The surface this nanobody covers, on a PIN-family toxin from Cyanophyceae, is a patch of helices and loops where three phenylalanines lie among polar and charged residues. All structures and changes in binding described here are computed, and none has been checked by measurement.

Target: MINNMPKVVIDTNVILSALFFTKKVAKPRQMWHENQVIPLISQVTVAELIQVLAYPKFSLTVQEQEDLLADYIPFCETVKMPKILPIIPSCRDVNDEPFLLLALVGNADYLITGDDDLLSLQNSFTCSIITVNQFLSLSD

Starting binder: QLQLVESGGGLVQAGGSLRLSCTASGSSDFMGWFRQGPGKEREFVAVIRVSNGGAYYVDSVKGRFTISRDNAKNTLYLQMNSLKSEDTAVYYCAAARLGPDRDDYWGKGTRVTVSS

Computed backbone of the complex, before any changes:
């Protein structure tokens, strides 16, 4: 019995680039649009994505923000974070902690990121921490 | 159809600088730079909002790279300073249109090689 839709946590930069540039670098976007993965979200990670899309320098209208979010959020599984959070490896950047916490609480199969700080934790974390390219290579 | 043509790539020593250019044949809402290192997939580098110049960068290039635009020339730039060997890649210019005709357009790339 093979899990045909692994649960994944995807960092915000990967999501952001996939939402803006949909054709040539759509491989991450295809993961959830073609039912290859179930992306996990928490209140904290969703709030970060919304905050980046609402960044005043982007000058996105409310409709544009809603359209971009509609391309991702409906495919996600929401994980409710418990009152008592699990122990995670130390991060150089405390802002990376929500992704690690989400991966543990949601029982994610992979944490997909391009961030070297997160990738450096791969040998001390129970969830596999890999790049988009590494994830796509697993199906070869 | 929106055409993008990159230029400015070359060979440079580590610690050096290069400026990439990308000329666009039409308008878009966002423009950006991606890169593809040897044996890797294309990865995001930076994006700029065409209307106001607001920019966003991946952490690995913050403080070293600057994305900018000359609106009169419809030209996107990437100023790359303090180059490292890991910056070696083919750099691709990209443009995105949002809204009902949502689409993205890509150049053929310009090669940057950083020697140690």
């Amino acid at each position: 019995m093979i899990n045909n839709m692994p649960k994944v946590v995807i960092d915000t930069n990967v999501i952001l680039s996939a939402l803006f540039f949909t054709k040539k670098v759509a491989k991450p976007r295809q993961m959830w649009h073609e039912n290859q993965v179930i992306p996990l979200i928490s209140q904290v990670t969703v709030a970060e994505l919304i905050q980046v899309l609402a960044y005043p320098k982007f000058s996105l209208t409310v409709q544009e923000q809603e359209d971009l979010l509609a391309d991702y959020i409906p495919f996600c599984e929401t994980v409710k974070m418990p009152k008592i959070l699990p122990i995670i490896p130390s991060c150089r950047d405390v802002n990376d902690e929500p992704f690690l916490l989400l991966a543990l609480v949601g029982n994610a199969d992979y944490l997909i990121t391009g961030d070297d700080d997160l990738l450096s934790l791969q040998n001390s974390f129970t969830c596999s921490i890999i790049t988009v390219n590494q994830f796509l290579s697993l199906s070869d | 159809q929106l055409q993008l043509v990159e230029s400015g790539g070359g060979l440079v020593q580590a610690g050096g600088s290069l400026r990439l250019s990308c000329t666009a044949s039409g308008s878009s809402d966002f423009m950006g730079w991606f890169r593809q290192g040897p044996g890797k997939e294309r990865e995001f580098v930076a994006v700029i909002r065409v209307s106001n110049g607001g920019a966003y960068y991946v952490d690995s290039v913050k403080g070293r790279f600057t994305i900018s635009r000359d609106n009169a020339k419809n030209t996107l730039y990437l100023q790359m300073n303090s180059l490292k060997s890991e910056d070696t890649a083919v750099y691709y210019c990209a443009a995105a249109r949002l809204g009902p005709d949502r689409d993205d357009y890509w150049g053929k790339g310009t090669r940057v090689t950083v020697s140690s």

Numbering runs sequentially along each chain, without an antibody scheme. Each mutant is built on, and compared with, the best design so far, called the template.

## Position 47

Isoleucine goes in place of the binder's Val47, which rests against target Phe21 and Phe58. The model expects binding to rise. Ile47 keeps both contacts and reaches target Phe20, so its extra carbon probably fills hydrophobic space. This mutant becomes the template.

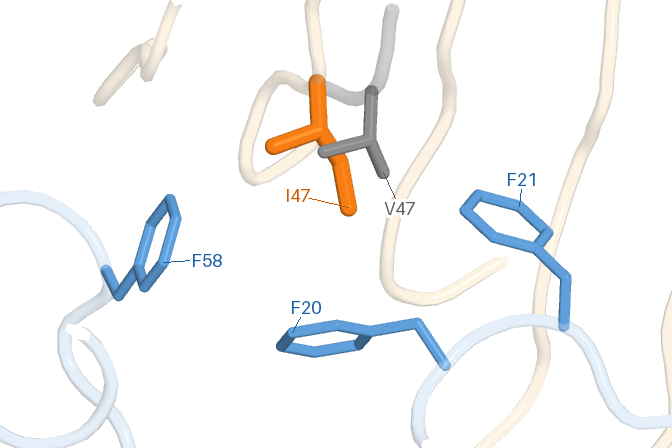
Isoleucine (orange) in place of Val47 (gray), with target Phe20, Phe21 and Phe58 (blue). Here and below, any dashes link polar atoms that lie close in one sampled model; the description keeps to bonds found in a majority of the models.

## Positions 49, 55 and 56

This mutant has tyrosine in place of Arg49, valine in place of Ala55 and methionine in place of Tyr56. Arg49 hydrogen-bonds to the backbone of target Phe58, Ala55's backbone bonds to target Tyr55, and Tyr56 touches target Val52 and Phe58. The prediction is a large regression. No reliable pose emerges, and the replacements cannot be judged separately.

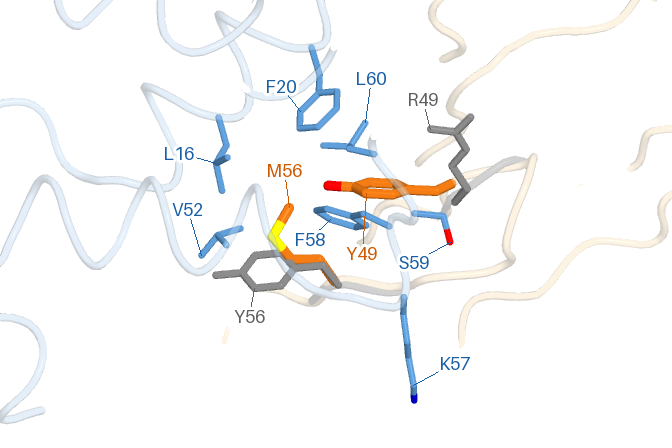
Tyr49 and Met56 laid onto the earlier pose, near target Val52 and Phe58.

## Position 56

Glycine goes in place of Tyr56, whose ring lies against target Val52 and Phe58. The replacement is predicted to weaken binding. Gly56 makes no lasting contact, which suggests that this site needs a side chain.

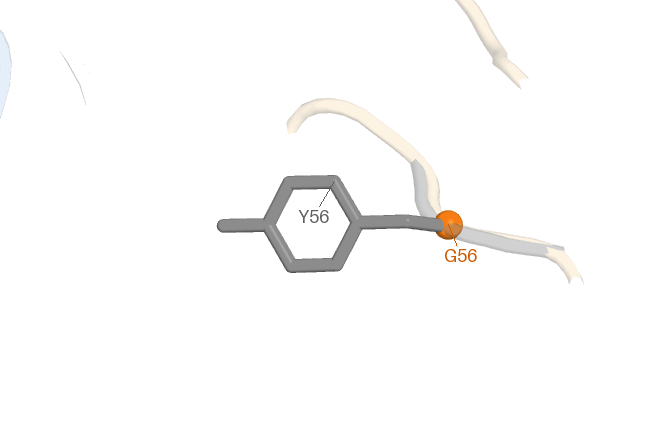
Glycine in place of Tyr56, with the old binder laid onto the new pose.

## Position 52

Tryptophan goes in place of Asn52, which hydrogen-bonds to target Ser59 and the backbone of target Lys57. The target is expected to find this a far looser partner. The complex has no dependable arrangement, perhaps because the bulky ring cannot fit against this loop.

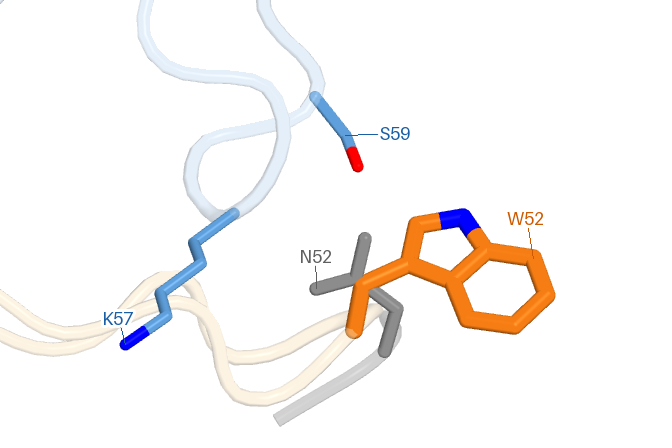
Tryptophan in place of Asn52, with target Lys57 and Ser59.

## Position 30

Valine goes in place of Phe30, which nestles against target Phe20, Phe58 and Leu60. Modelled binding falls. Val30 keeps both phenylalanines but loses Leu60, and is probably too short to span the patch.

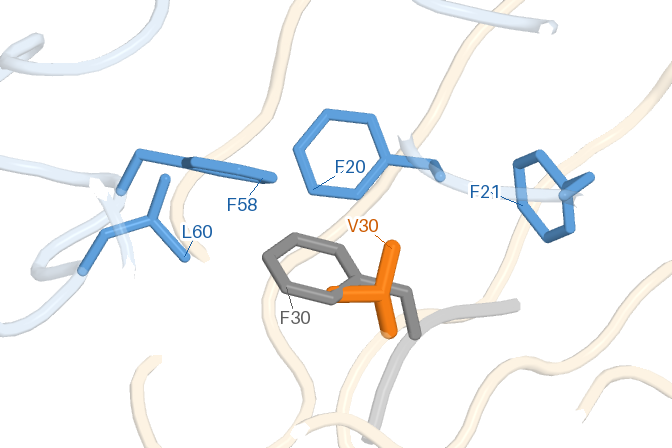
Valine in place of Phe30, with target Phe20, Phe21, Phe58 and Leu60.

## Position 54

Aspartate goes in place of Gly54, which only grazes target Lys57 and Phe58. The computed result is a large step back, with no trustworthy pose. Such slight contacts do not explain it, though the binder's loop may need glycine's flexibility.

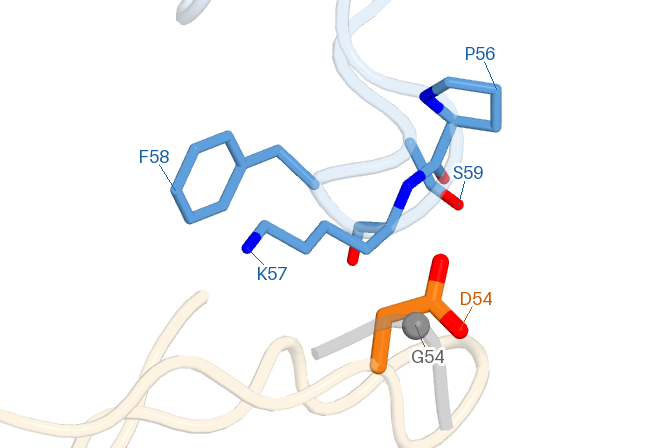
Aspartate in place of Gly54, with target Pro56 through Ser59.

## Positions 47, 96 and 104

Here we have alanine in place of Ile47, arginine in place of Ala96 and tyrosine in place of Asp104. All three original residues touch target Phe21, and Asp104 also hydrogen-bonds to target Thr22 and Lys23. Binding is predicted to weaken greatly, and the binder finds no settled position. Lost packing, crowding or broken hydrogen bonds could each contribute.

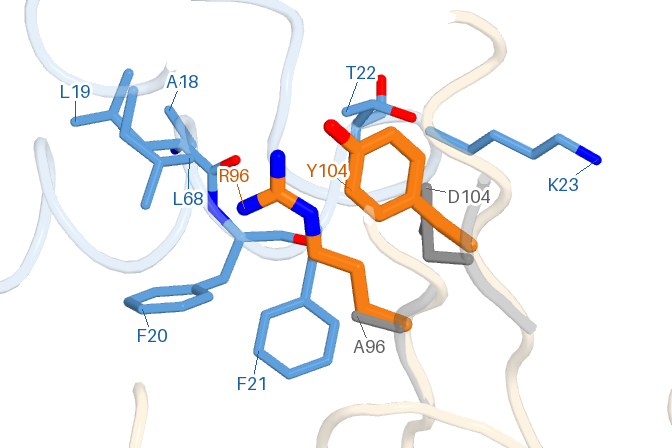
Tyr104 and Arg96 laid onto the earlier pose, near target Phe21, Thr22 and Lys23.

## Position 56 again

Leucine goes in place of Tyr56, the neighbour of target Val52 and Phe58. The target is expected to find this a tighter partner. Leu56 lies against target Asn13 and Leu16, while binder Glu41 gains a salt bridge to target Lys27. A compact hydrophobic side chain may suit this helix better than a ring. This mutant becomes the template.

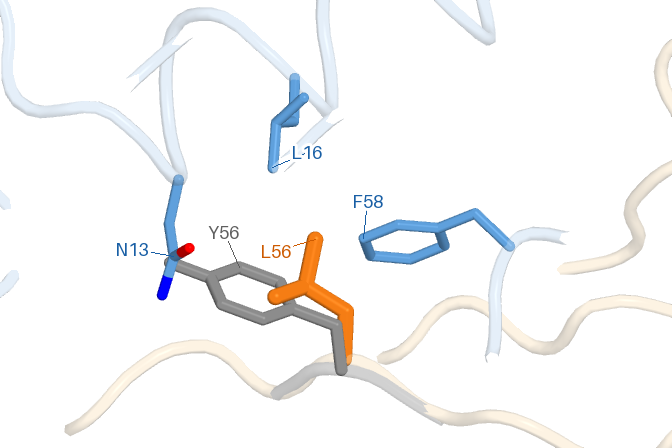
Leucine in place of Tyr56, with the old binder laid onto the new pose, near target Asn13, Leu16 and Phe58.

## Position 31

Tyrosine goes in place of Met31, which just brushes target Phe21. The model expects binding to fall. Tyr31 holds no steady contact, binder Phe30 loses target Phe21, and the salt bridge to target Lys27 disappears. The effect is probably indirect.

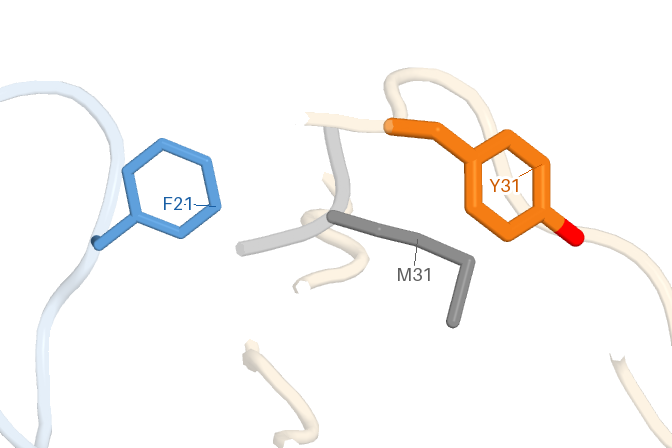
Tyrosine in place of Met31, with target Phe21.

## Position 49

Isoleucine goes in place of Arg49, which lies along target Phe58 and Ser59 and hydrogen-bonds to the Phe58 backbone. The prediction falls far below the template, with no reliable pose. Isoleucine's side chain cannot donate a hydrogen bond, which may be the cause.

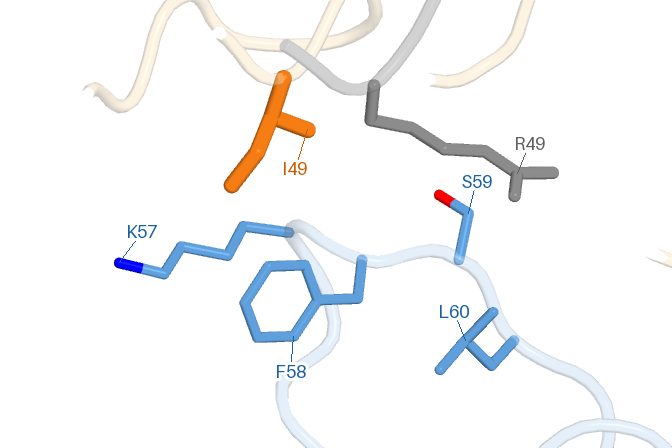
Isoleucine in place of Arg49, with target Lys57 through Leu60.

## Position 30 again

Tyrosine goes in place of Phe30, which now touches target Phe20, Phe21, Phe58 and Leu60. This is predicted to weaken binding sharply. The binder shifts, Tyr30 misses Phe21, and the salt bridge to target Lys27 is lost. The added hydroxyl is probably hard to accommodate among these nonpolar residues.

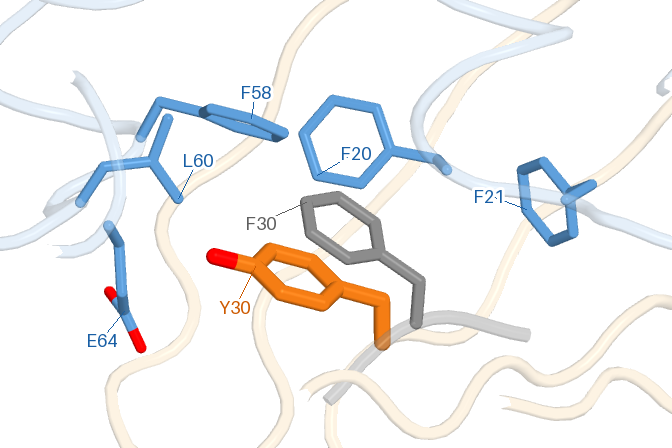
Tyrosine in place of Phe30, with target Phe20, Phe21, Phe58 and Leu60.

## Position 32

Tryptophan goes in place of Gly32, which scarcely reaches target Phe21. The model makes this a much looser partner and cannot place it with confidence. There is probably no room here for so large a side chain.

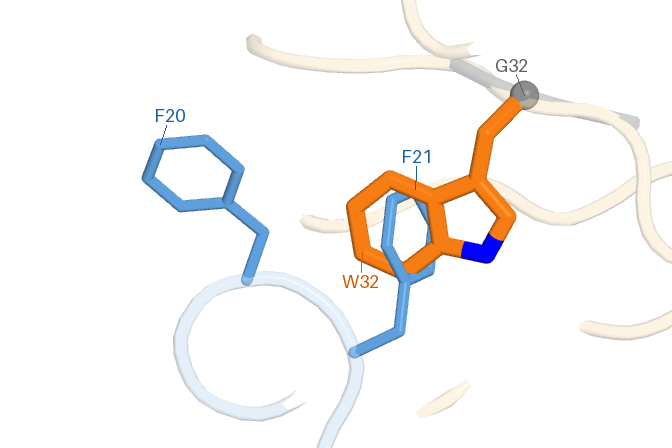
Tryptophan in place of Gly32, laid onto the earlier pose, with target Phe20 and Phe21.

## Position 49 again

Methionine goes in place of Arg49, which both packs against and hydrogen-bonds to the target's loop at Phe58. Expected binding drops steeply. Met49 still touches target Phe58 and Ser59, but the backbone hydrogen bond is gone. As with isoleucine, this suggests that arginine's polar tip matters and packing alone is insufficient.

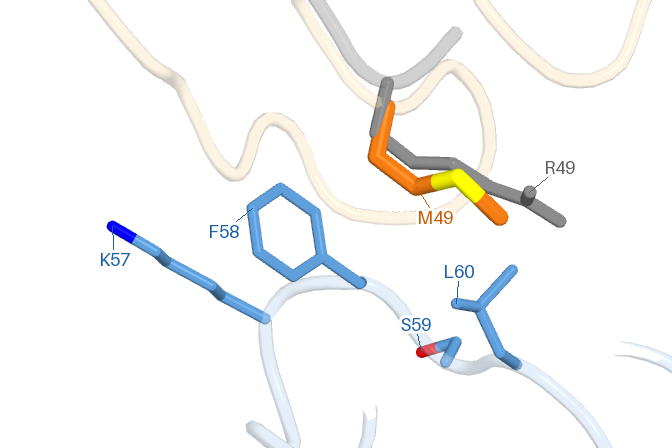
Methionine in place of Arg49, with target Lys57 through Leu60.

## Positions 52, 53 and 99

This mutant has glycine in place of Asn52, aspartate in place of Gly53 and histidine in place of Gly99. Asn52 hydrogen-bonds to target Pro56, Lys57 and Ser59, while neither original glycine has a steady contact. The prediction is an improvement on the template.

His99 packs against and hydrogen-bonds to target Glu64, and binder Arg102 gains packing with target Leu68 and Asp71. Gly52 and Asp53 merely skim target Lys57. The new helix contacts may outweigh the lost loop bonds, but no single replacement can take the credit. All three pass into the template.

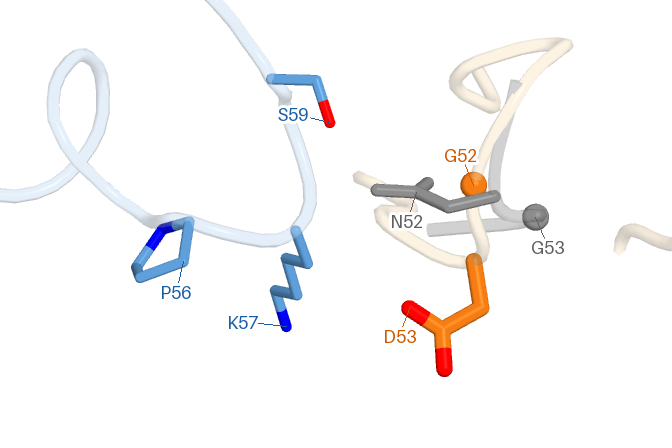
Glycine in place of Asn52 and aspartate in place of Gly53, with target Pro56, Lys57 and Ser59.

## Positions 96, 98 and 102

Consider isoleucine in place of Ala96, proline in place of Leu98 and alanine in place of Arg102. Ala96 touches target Phe21, and Leu98 touches target Glu64. Arg102 forms a salt bridge with target Asp71 and a hydrogen bond to the backbone of target Leu19. Binding is predicted to be far weaker, and no clear pose results. Alanine cannot make arginine's bonds, although crowding or a proline kink could also be responsible.

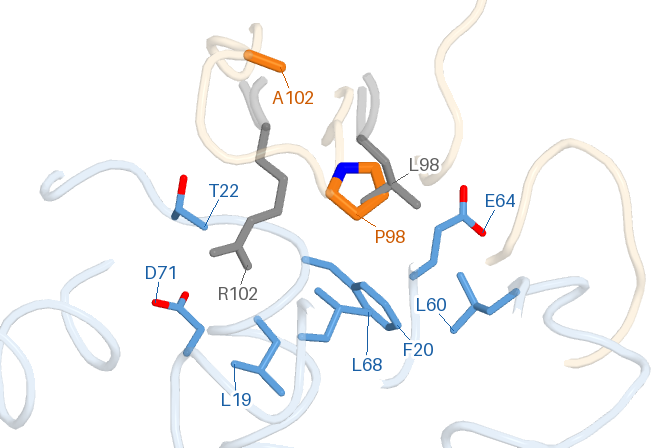
Ala102 and Pro98 laid onto the earlier pose, near target Leu19, Glu64 and Asp71.

## Positions 47, 49 and 53

Now take phenylalanine in place of Ile47, threonine in place of Arg49 and isoleucine in place of Asp53. Ile47 touches target Ser17 and Phe21, Arg49 bonds to the target backbone at Phe58 and Ser59, and Asp53 grazes target Lys57. The target is expected to find this a far looser partner. The pose is uncertain. Losing Arg49 is a plausible cause, given the single replacements there, but it is not isolated here.

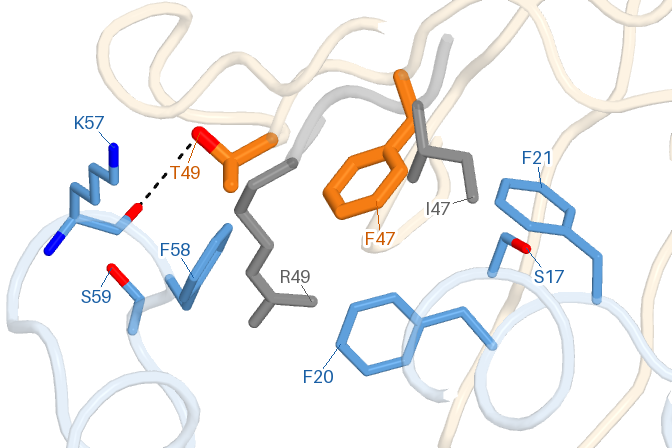
Phenylalanine in place of Ile47 and threonine in place of Arg49, near target Phe21, Phe58 and Ser59.

## Positions 30, 96 and 104

This mutant puts proline in place of Phe30, valine in place of Ala96 and tryptophan in place of Asp104. Phe30 spans the target's aromatic patch, Ala96 meets target Phe21, and Asp104 hydrogen-bonds to target Thr22 and Lys23. The model expects binding to fall greatly and offers no convincing complex. Aromatic packing and hydrogen bonds are probably lost together.

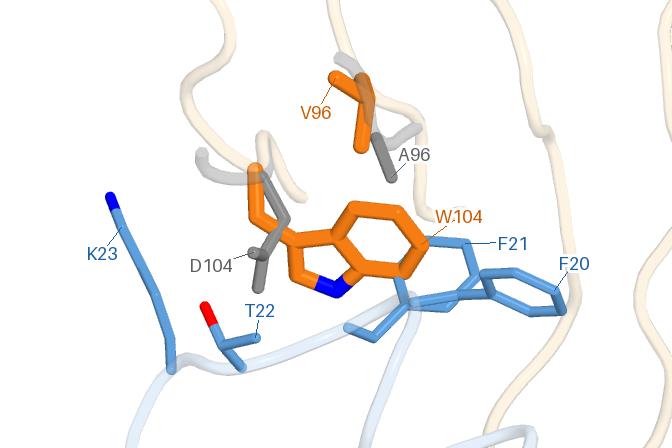
Trp104 and Val96 laid onto the earlier pose, with target Phe20 through Lys23.

## Tyrosine at position 56

Tyrosine returns in place of Leu56, which now touches target Leu16 and Phe58. The computed result is a large regression. Tyr56 keeps both contacts, adds target Val52 and hydrogen-bonds to target Asn13. However, the binder shifts, parting its Phe30 from target Phe21 and breaking the salt bridge to target Lys27. The local gains appear to cost more elsewhere.

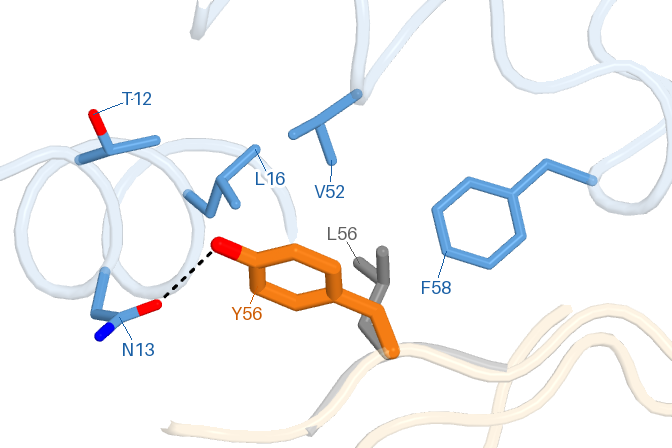
Tyrosine in place of Leu56, with the old binder laid onto the new pose, near target Asn13, Leu16, Val52 and Phe58.

## The resulting design

The best design carries Ile47, Gly52, Asp53, Leu56 and His99. It is predicted to bind far better than the starting binder, and its interface is modelled with confidence.

Sequence: QLQLVESGGGLVQAGGSLRLSCTASGSSDFMGWFRQGPGKEREFVAIIRVSGDGALYVDSVKGRFTISRDNAKNTLYLQMNSLKSEDTAVYYCAAARLHPDRDDYWGKGTRVTVSS

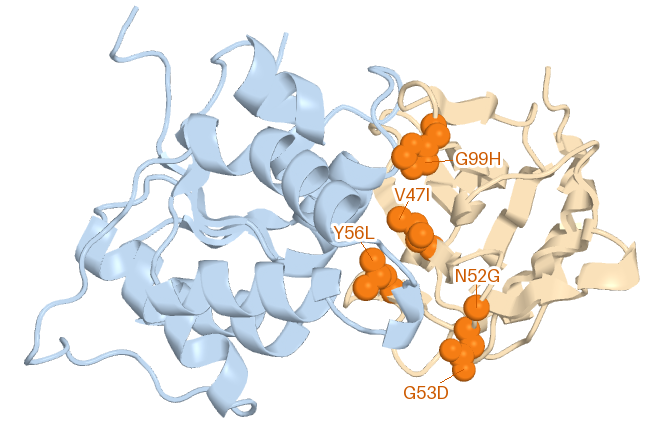
The final complex, with the target pale blue, the binder pale orange and side chains that differ from the start as orange spheres.

## What this target wants

The predictions favor closely fitted hydrophobic side chains around target Phe20, Phe21 and Phe58: phenylalanine at binder position 30, isoleucine at 47 and leucine at 56.

Around that core, they favor binder Arg49 for its hydrogen bonds to the target's backbone. The binder's Asp104, Arg102 and His99 add polar links to target Thr22, Asp71 and Glu64 respectively, although these three are varied only alongside other replacements.

The predictions argue against valine or tyrosine at binder position 30, nonpolar residues at 49, glycine or tyrosine at 56, large rings at 31, 32 or 52, and aspartate at 54.